Designing an antibody Fv against a bacterial monooxygenase

An arginine in a loop is the most distinctive residue of this site on the antibiotic biosynthesis monooxygenase from Pseudomonadota. It offers a binder a charged tip, a long aliphatic stem and backbone groups for hydrogen bonding, next to hydrophobic side chains from helices and strands.

Target sequence: MLYMVFSGTIKDGKTEEFYRDIAAVSQKLTLQHDKAVVYQWHRDEENENRFFLNEQWESVEDLHAHFETLYKAFGPAKPTERLPSKILDYLDEARVNFYQTVG

Starting Fv: VH: EVQLVQSGAEVKKPGASVKVSCKASGYTFLKLDIHWVRQAPGQGLEWIGGIIIIPGKPKYRQKFQGRVTMTADTSTSTVYMELSSLRSEDTAVYYCARDRYTEDFLYPNSGLAVWGQGTLVTVSS VL: DVQVTQSPSSLSASVGDRVTITCRSSQSVRYDEGRNYLSWYLHKPGKAPQLLIYEASKRASGVPDRFSGSGSGTDFTLTISSLQPEDFATYYCMQSLSDVATFGQGTKVEIK

This is the structural model for those sequences.
Amino acid sequence: MLYMVFSGTIKDGKTEEFYRDIAAVSQKLTLQHDKAVVYQWHRDEENENRFFLNEQWESVEDLHAHFETLYKAFGPAKPTERLPSKILDYLDEARVNFYQTVG
Amino acid sequence: EVQLVQSGAEVKKPGASVKVSCKASGYTFLKLDIHWVRQAPGQGLEWIGGIIIIPGKPKYRQKFQGRVTMTADTSTSTVYMELSSLRSEDTAVYYCARDRYTEDFLYPNSGLAVWGQGTLVTVSS
Amino acid sequence: DVQVTQSPSSLSASVGDRVTITCRSSQSVRYDEGRNYLSWYLHKPGKAPQLLIYEASKRASGVPDRFSGSGSGTDFTLTISSLQPEDFATYYCMQSLSDVATFGQGTKVEIK
């Protein structure tokens, strides 16, 4: 079981576009085409420019297939980046962290 | 910090294959970009290829295309480089190395910060 | 593939000398907002290579400040401001802008 969080800060003036064209679109396509155990976007209640995406995947293979879904939907990553430019270009900063369960 | 430990020296005949392992210790294996670099006697450093564990796609220098395969085993946190159809000019020390930004999953490829100890592969008749 | 050429191929120097090594890429290694995907390495026989400089000018962790990098686009320079006994080694630049990385041929710095 893979536990991961994608989080970041959306560029000023791009928040509603990001949630409509990136978050909602990726949510729909992922639930239709990929084997996600959990895949849910959240926005921060106090700072609407902040988000996190909570993800759980049973296997590395399922996560690989998910990246192909994202590339098909949003185009290629830059040579030095792992996510589509269309996604990352909305963001002032971003990161992905992997977690282990506790207790 | 992730450490890279490679398999031991190998002696092979021309036409054989060699598979060198690179074990990454630590829980960050899924974030890794692993690159393979060799140095033949009297020669400079030569990049062979690399593998990004996620999304899992290897990339090879054109010179090695068709002779090299890079794979990852996530259950053992180990990357493999297999070089086939060995020739005497493939005699070299083979290094695995990781990207400086491996801890930053989204933005790899800014320099090879951590290196394995090297594996000598000797091809002789 | 992108070609990367170092100059000189070797040099002799004394402890305390200022040493300059150049690296030229056949294609620009600058991408997006001006980051240069050019790195410098030190390599001694029997040891793994060591990253010195990344993104053309940024020192890697633990690298002494006598090492500096400069340049942009296609032309880059590594400078050692005051050569120390441990700096006699072979130095390599590497471009990594695309999926395929390329090392320069190396510059051997020898004791005079």

Binder residues carry HC or LC for the heavy or light chain, and unprefixed residues are the target's. Numbering is sequential along each chain. All structures and outcomes here are computed predictions, and real binding may differ.

At the start, the arginine, R82, meets all three HC CDRs. CDR-H2 also lies against the helical residues L63, F67 and Y71, CDR-H3 reaches the strand from A94 to F98, and CDR-L1 borders the loop around T80. Each candidate is made from, and compared with, the best design so far, called the baseline.

1. HC D33E is favored by the calculation and becomes the baseline. The CDR-H1 aspartate forms a salt bridge with R82, whereas the longer glutamate keeps the charge but only grazes the arginine in this model. The contacts do not explain the gain.

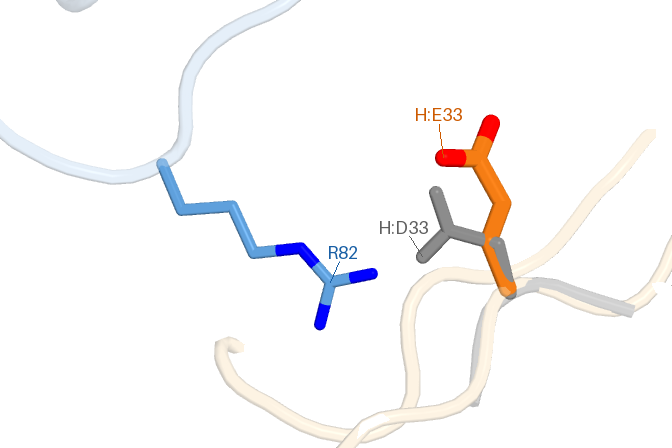
HC D33E beside R82, with the old side chain gray, the new one orange and the target residue blue. The close-ups each come from a single predicted structure, whose polar contacts are dashed; only those that persist from model to model count as bonds in the text.

2. The calculation favors HC L106F + LC L97Y, and both edits are kept. In CDR-H3, phenylalanine retains the leucine's contacts with F6, L83, A94, R95 and V96 and its backbone hydrogen bond to R82, while adding packing against R82 and L88. LC 97 stays peripheral, so a better-filled hydrophobic pocket is the likely reason, though the edits are not separated.

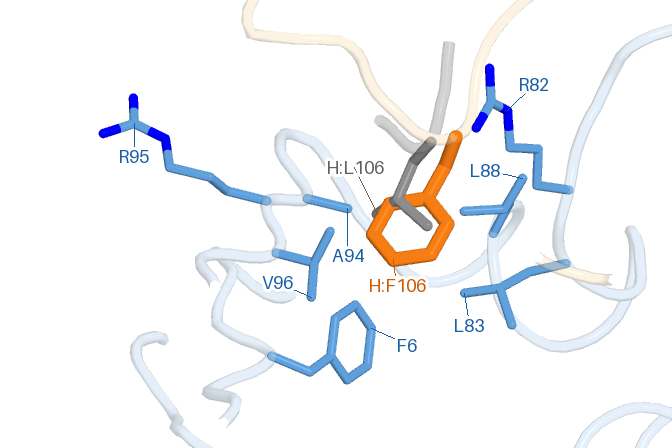
HC L106F among F6, R82, L83, L88, A94, R95 and V96.

3. HC L30I + HC P108G is disfavored. In CDR-H1, isoleucine rests against F98 as leucine does. Glycine trades the proline's contact with E81 for a backbone hydrogen bond to T80, and the salt bridge from HC E103 to R95 disappears. A more flexible CDR-H3 may be the cost.

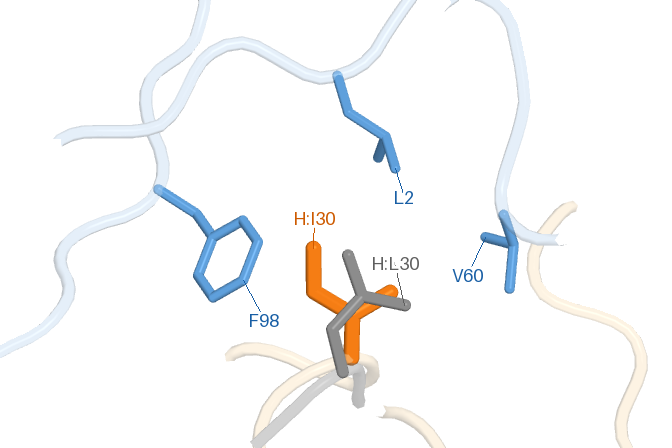
HC L30I near L2, V60 and F98.

4. With LC Y31N + LC Y97N + LC S98G, the result is about level and the baseline stays. LC 31 loses its hydrogen bond to E81, and neither asparagine holds a steady contact, while glycine, like serine, only skims P79 and T80. These LC side chains appear to contribute little.

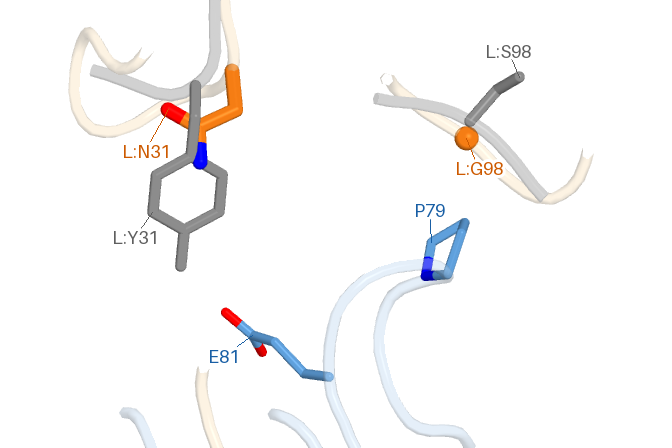
LC S98G and LC Y31N near P79 and E81.

5. HC L30I + HC I54G + LC D99E is strongly disfavored by the calculation. Glycine gives up the CDR-H2 isoleucine's packing against L63 and F67 and its backbone hydrogen bond to R82. HC I30 adds contacts with L2 and V60, and LC E99 eases away from P79. Uncovering the hydrophobic helix face is the most plausible cause.

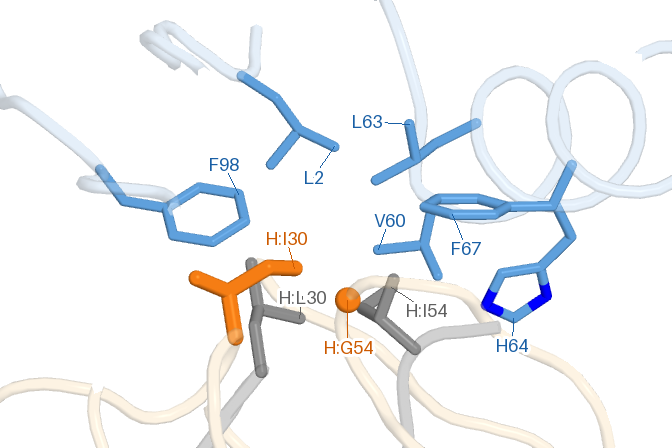
HC I54G and HC L30I with L2, V60, L63, H64, F67 and F98.

6. The calculation disfavors HC L30Q + HC G56P + HC K59R. Glutamine still meets F98, and in CDR-H2 proline gains contact with H64 and arginine with P79 and T80. However, backbone hydrogen bonds from HC I53 to H64 and HC F106 to R82 vanish, as does the R95 salt bridge. These losses may outweigh the added packing.

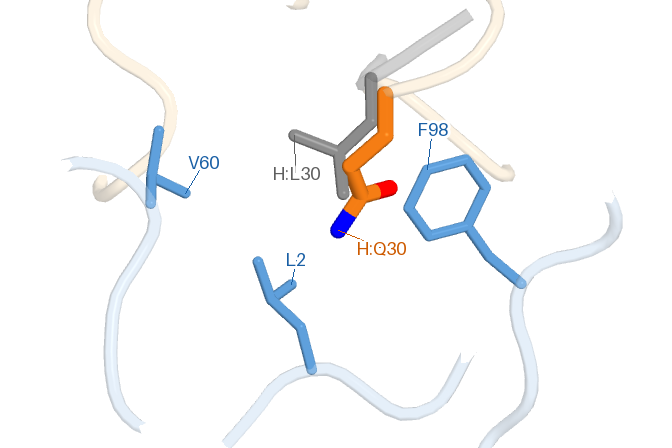
HC L30Q near L2, V60 and F98.

7. HC L30H + HC I53Y + HC I54L is heavily disfavored. Histidine stays on F98 and tyrosine picks up V60, but leucine at HC 54 exchanges F67 for F98 and loses the backbone bond to R82. Side-chain branching may matter here, although the polar histidine or bulky tyrosine could share the blame.

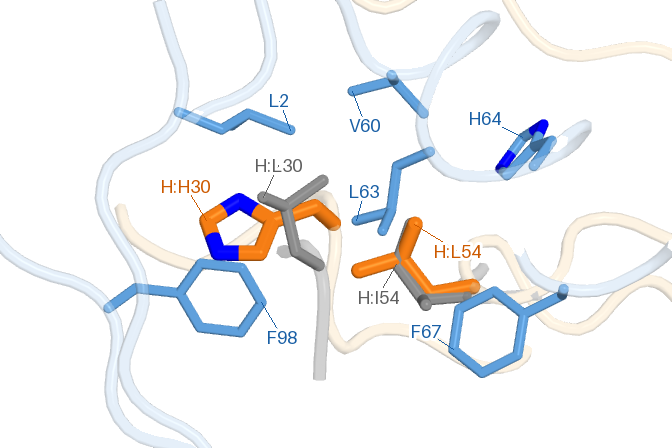
HC I54L and HC L30H with L2, V60, L63, H64, F67 and F98.

8. HC P55L is favored and joins the baseline. Leucine keeps the contact with F67 but not with R82, while neighboring HC I54 gains F98 and a backbone hydrogen bond to H64. Releasing proline's backbone constraint may let CDR-H2 settle against the helix.

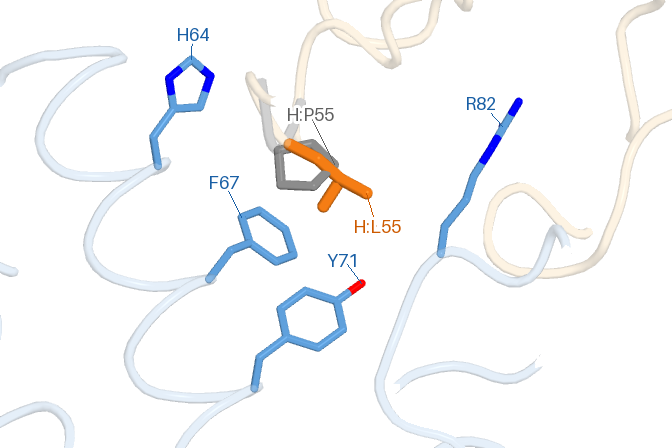
HC P55L with H64, F67, Y71 and R82.

9. The calculation strongly disfavors HC L30G + HC Y107V. Glycine all but abandons the leucine's patch of L2, V60 and F98. Valine loses the tyrosine's packing against L88 and E93, and its side chain cannot replace the hydrogen bonds to the backbone of L88 and L91. Either shortening could account for the drop.

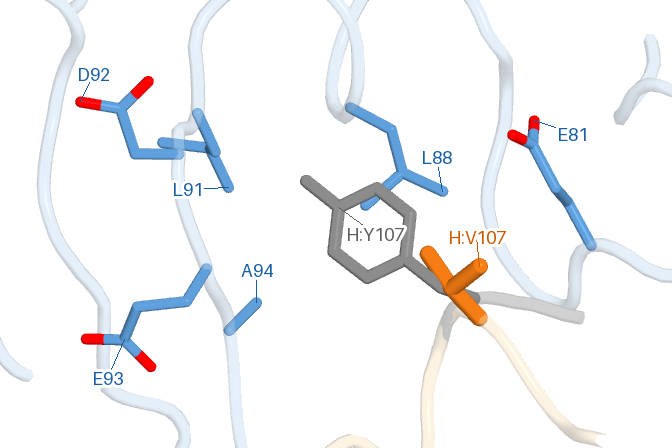
HC Y107V with E81, L88, L91, D92, E93 and A94.

10. HC P108T makes little difference and is not kept. Proline lies against T80 and E81, whereas threonine concentrates on T80 and hydrogen-bonds to its backbone. Such bonds compete with water, which may limit their value.

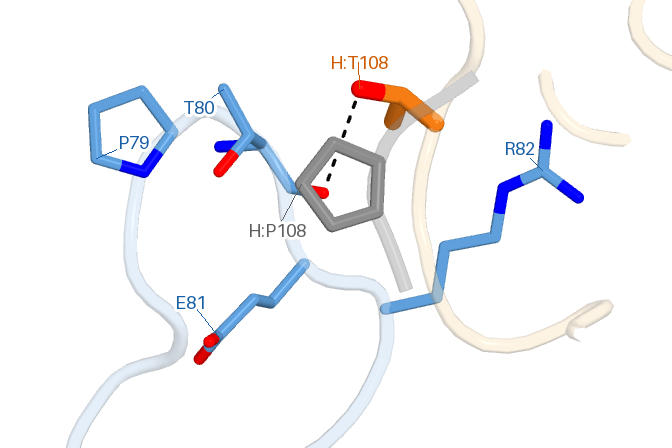
HC P108T beside P79, T80, E81 and R82.

11. The calculation is about indifferent to HC K31L, so lysine stays. Leucine preserves the CDR-H1 contact with F98 but loses the packing and hydrogen bond to V96. A new backbone bond between HC E103 and V96 may compensate.

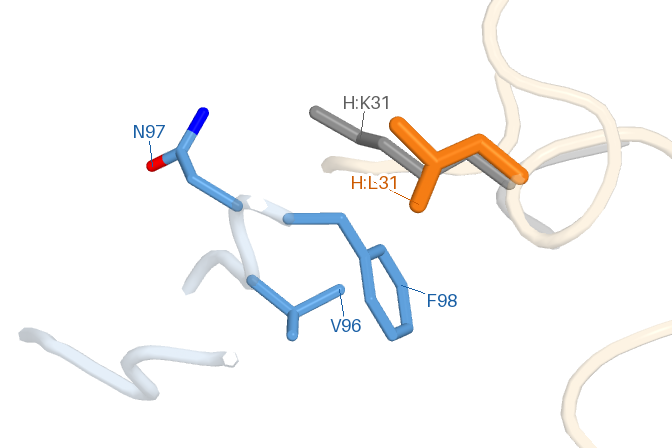
HC K31L beside V96, N97 and F98.

12. HC L30F + HC I52V + HC L55S is disfavored by the calculation. Phenylalanine and serine keep the partners of the leucines they replace, but valine draws back from R82, and HC I54 loses L63. Smaller side chains, one of them polar, probably give CDR-H2 a poorer hydrophobic fit.

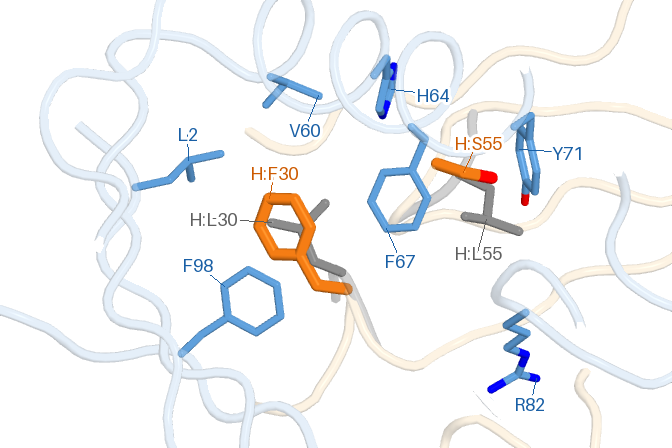
HC L30F and HC L55S with L2, V60, H64, F67, Y71, R82 and F98.

13. HC L30W + LC Y31H is disfavored by a wide margin. Tryptophan still meets L2, V60 and F98, and histidine keeps the hydrogen bond to E81, though not the packing. HC P108 also loses T80 and E81. The large indole may shift the binder, but the contacts hardly explain so large a fall.

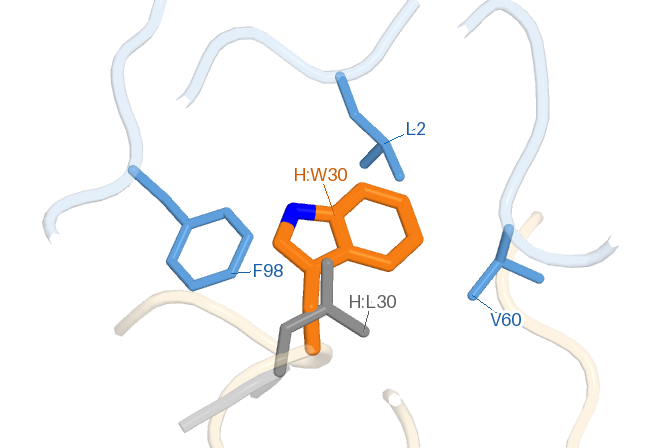
HC L30W near L2, V60 and F98.

14. HC E33Y + HC D99Q + HC F106M comes out roughly even, leaving the baseline unchanged. Both acids form salt bridges with R82 in the current baseline, and neither replacement can. Methionine moves away from F6, R82 and L83 to lie along L88, L91, E93 and A94. Why these losses cost so little is unclear.

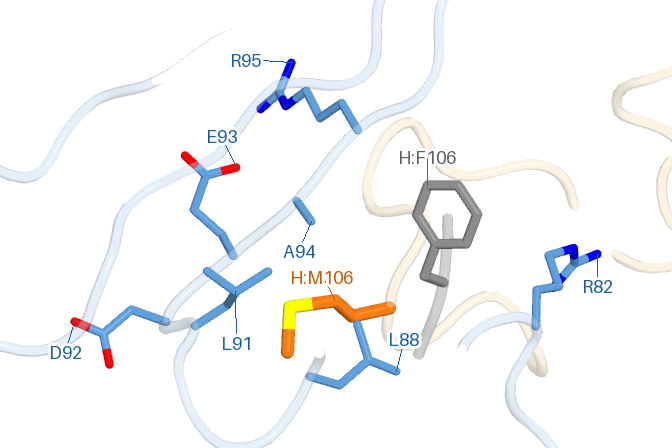
HC F106M with R82, L88, L91, D92, E93, A94 and R95.

15. HC L30I + LC Y37W is neither favored nor disfavored, and is set aside. Isoleucine holds L2 and F98 but lets go of V60, while the CDR-L1 tryptophan turns a glancing contact with T80 into packing and a hydrogen bond. The effects may cancel, or both may be small.

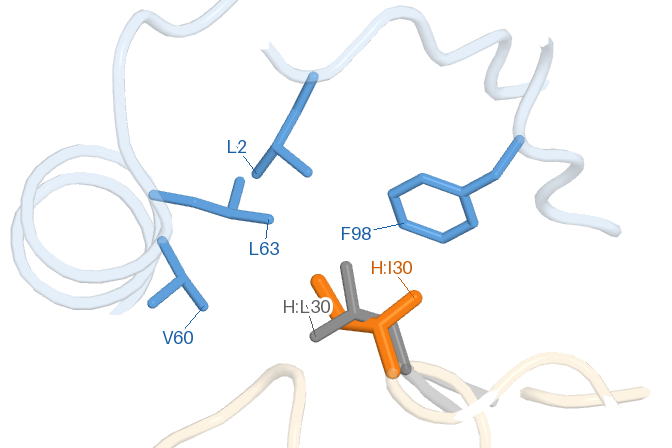
HC L30I near L2, V60, L63 and F98.

16. The calculation favors HC Y107H + HC P108F + LC D99E, and all three enter the baseline. Histidine keeps the tyrosine's hydrogen bonds to the L88 and L91 backbone and adds packing against L91. Phenylalanine sits only loosely by T80, glutamate reaches P79, and HC D104 gains a hydrogen bond to the A94 backbone. CDR-H3 may fit the strand better, but no single edit can be credited.

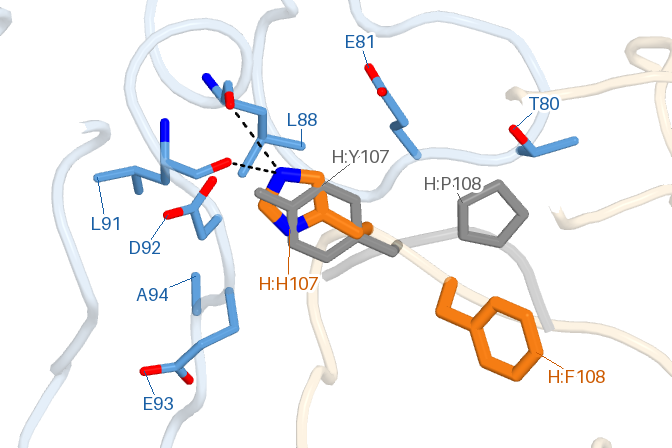
HC Y107H and HC P108F with T80, E81, L88, L91, D92, E93 and A94.

17. HC D104M is disfavored. Aspartate lies against E93 and accepts a hydrogen bond from the A94 backbone, whereas methionine scarcely reaches either. A short polar side chain seems to help hold CDR-H3 along this strand.

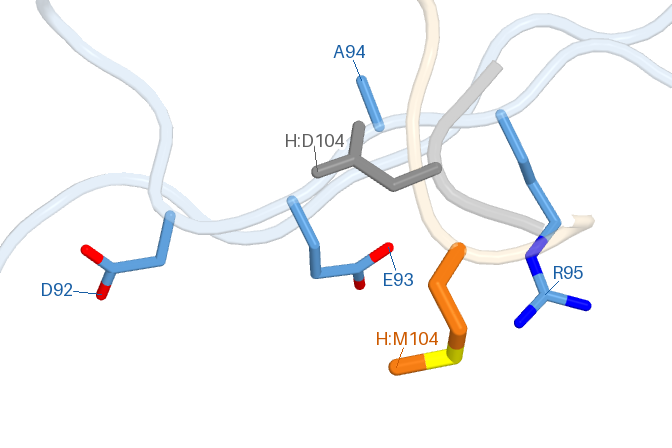
HC D104M beside D92, E93, A94 and R95.

18. The calculation disfavors HC D99E. The salt bridge with R82 survives, but HC D104 loses E93 and A94, and HC F105 loses its backbone bond to A94. The extra methylene may nudge CDR-H3 off the strand.

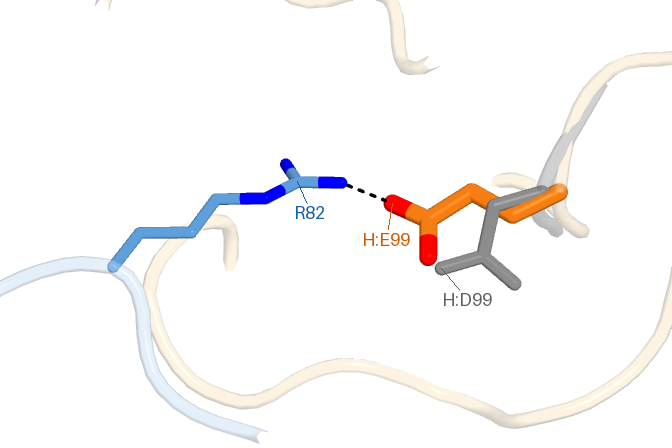
HC D99E beside R82.

The best design is candidate 16, which the calculation strongly favors over the start and models with a confident interface. It carries HC D33E + HC P55L + HC L106F + HC Y107H + HC P108F + LC L97Y + LC D99E.

Final Fv: VH: EVQLVQSGAEVKKPGASVKVSCKASGYTFLKLEIHWVRQAPGQGLEWIGGIIIILGKPKYRQKFQGRVTMTADTSTSTVYMELSSLRSEDTAVYYCARDRYTEDFFHFNSGLAVWGQGTLVTVSS VL: DVQVTQSPSSLSASVGDRVTITCRSSQSVRYDEGRNYLSWYLHKPGKAPQLLIYEASKRASGVPDRFSGSGSGTDFTLTISSLQPEDFATYYCMQSYSEVATFGQGTKVEIK

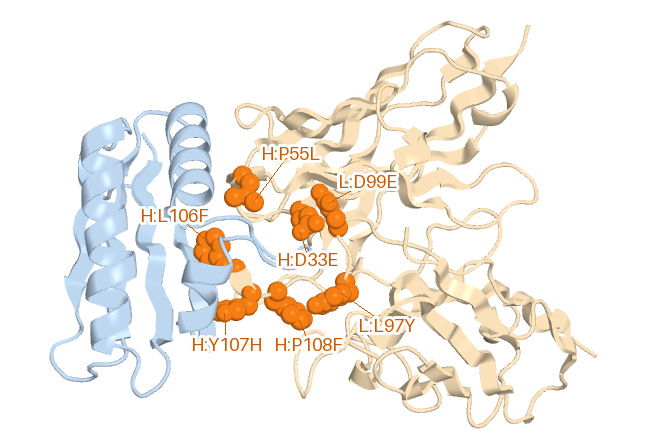
The final complex, with the target pale blue, the binder pale orange and side chains that differ from the start as orange spheres.

For this target, the predictions favor an interface carried by HC, with hydrophobic side chains of matched size. That means leucine at HC 30 against L2, V60 and F98, and isoleucine at HC 54 with leucine at HC 55 over L63 and F67. In CDR-H3, they favor phenylalanine at HC 106 by F6, L83 and L88, a hydrogen-bonding ring at HC 107 for the L88 and L91 backbone, and aspartate at HC 104 for A94. Around R82 they prefer glutamate at HC 33 and aspartate at HC 99, although one candidate drops both charges without clear cost. HC 31, HC 108 and the LC rim appear more tolerant. The predictions argue against methionine at HC 104 and a longer acid at HC 99. On the weaker evidence of combined edits, they also discourage glycine or tryptophan at HC 30, valine at HC 107, and trimming the hydrophobic side chains of CDR-H2.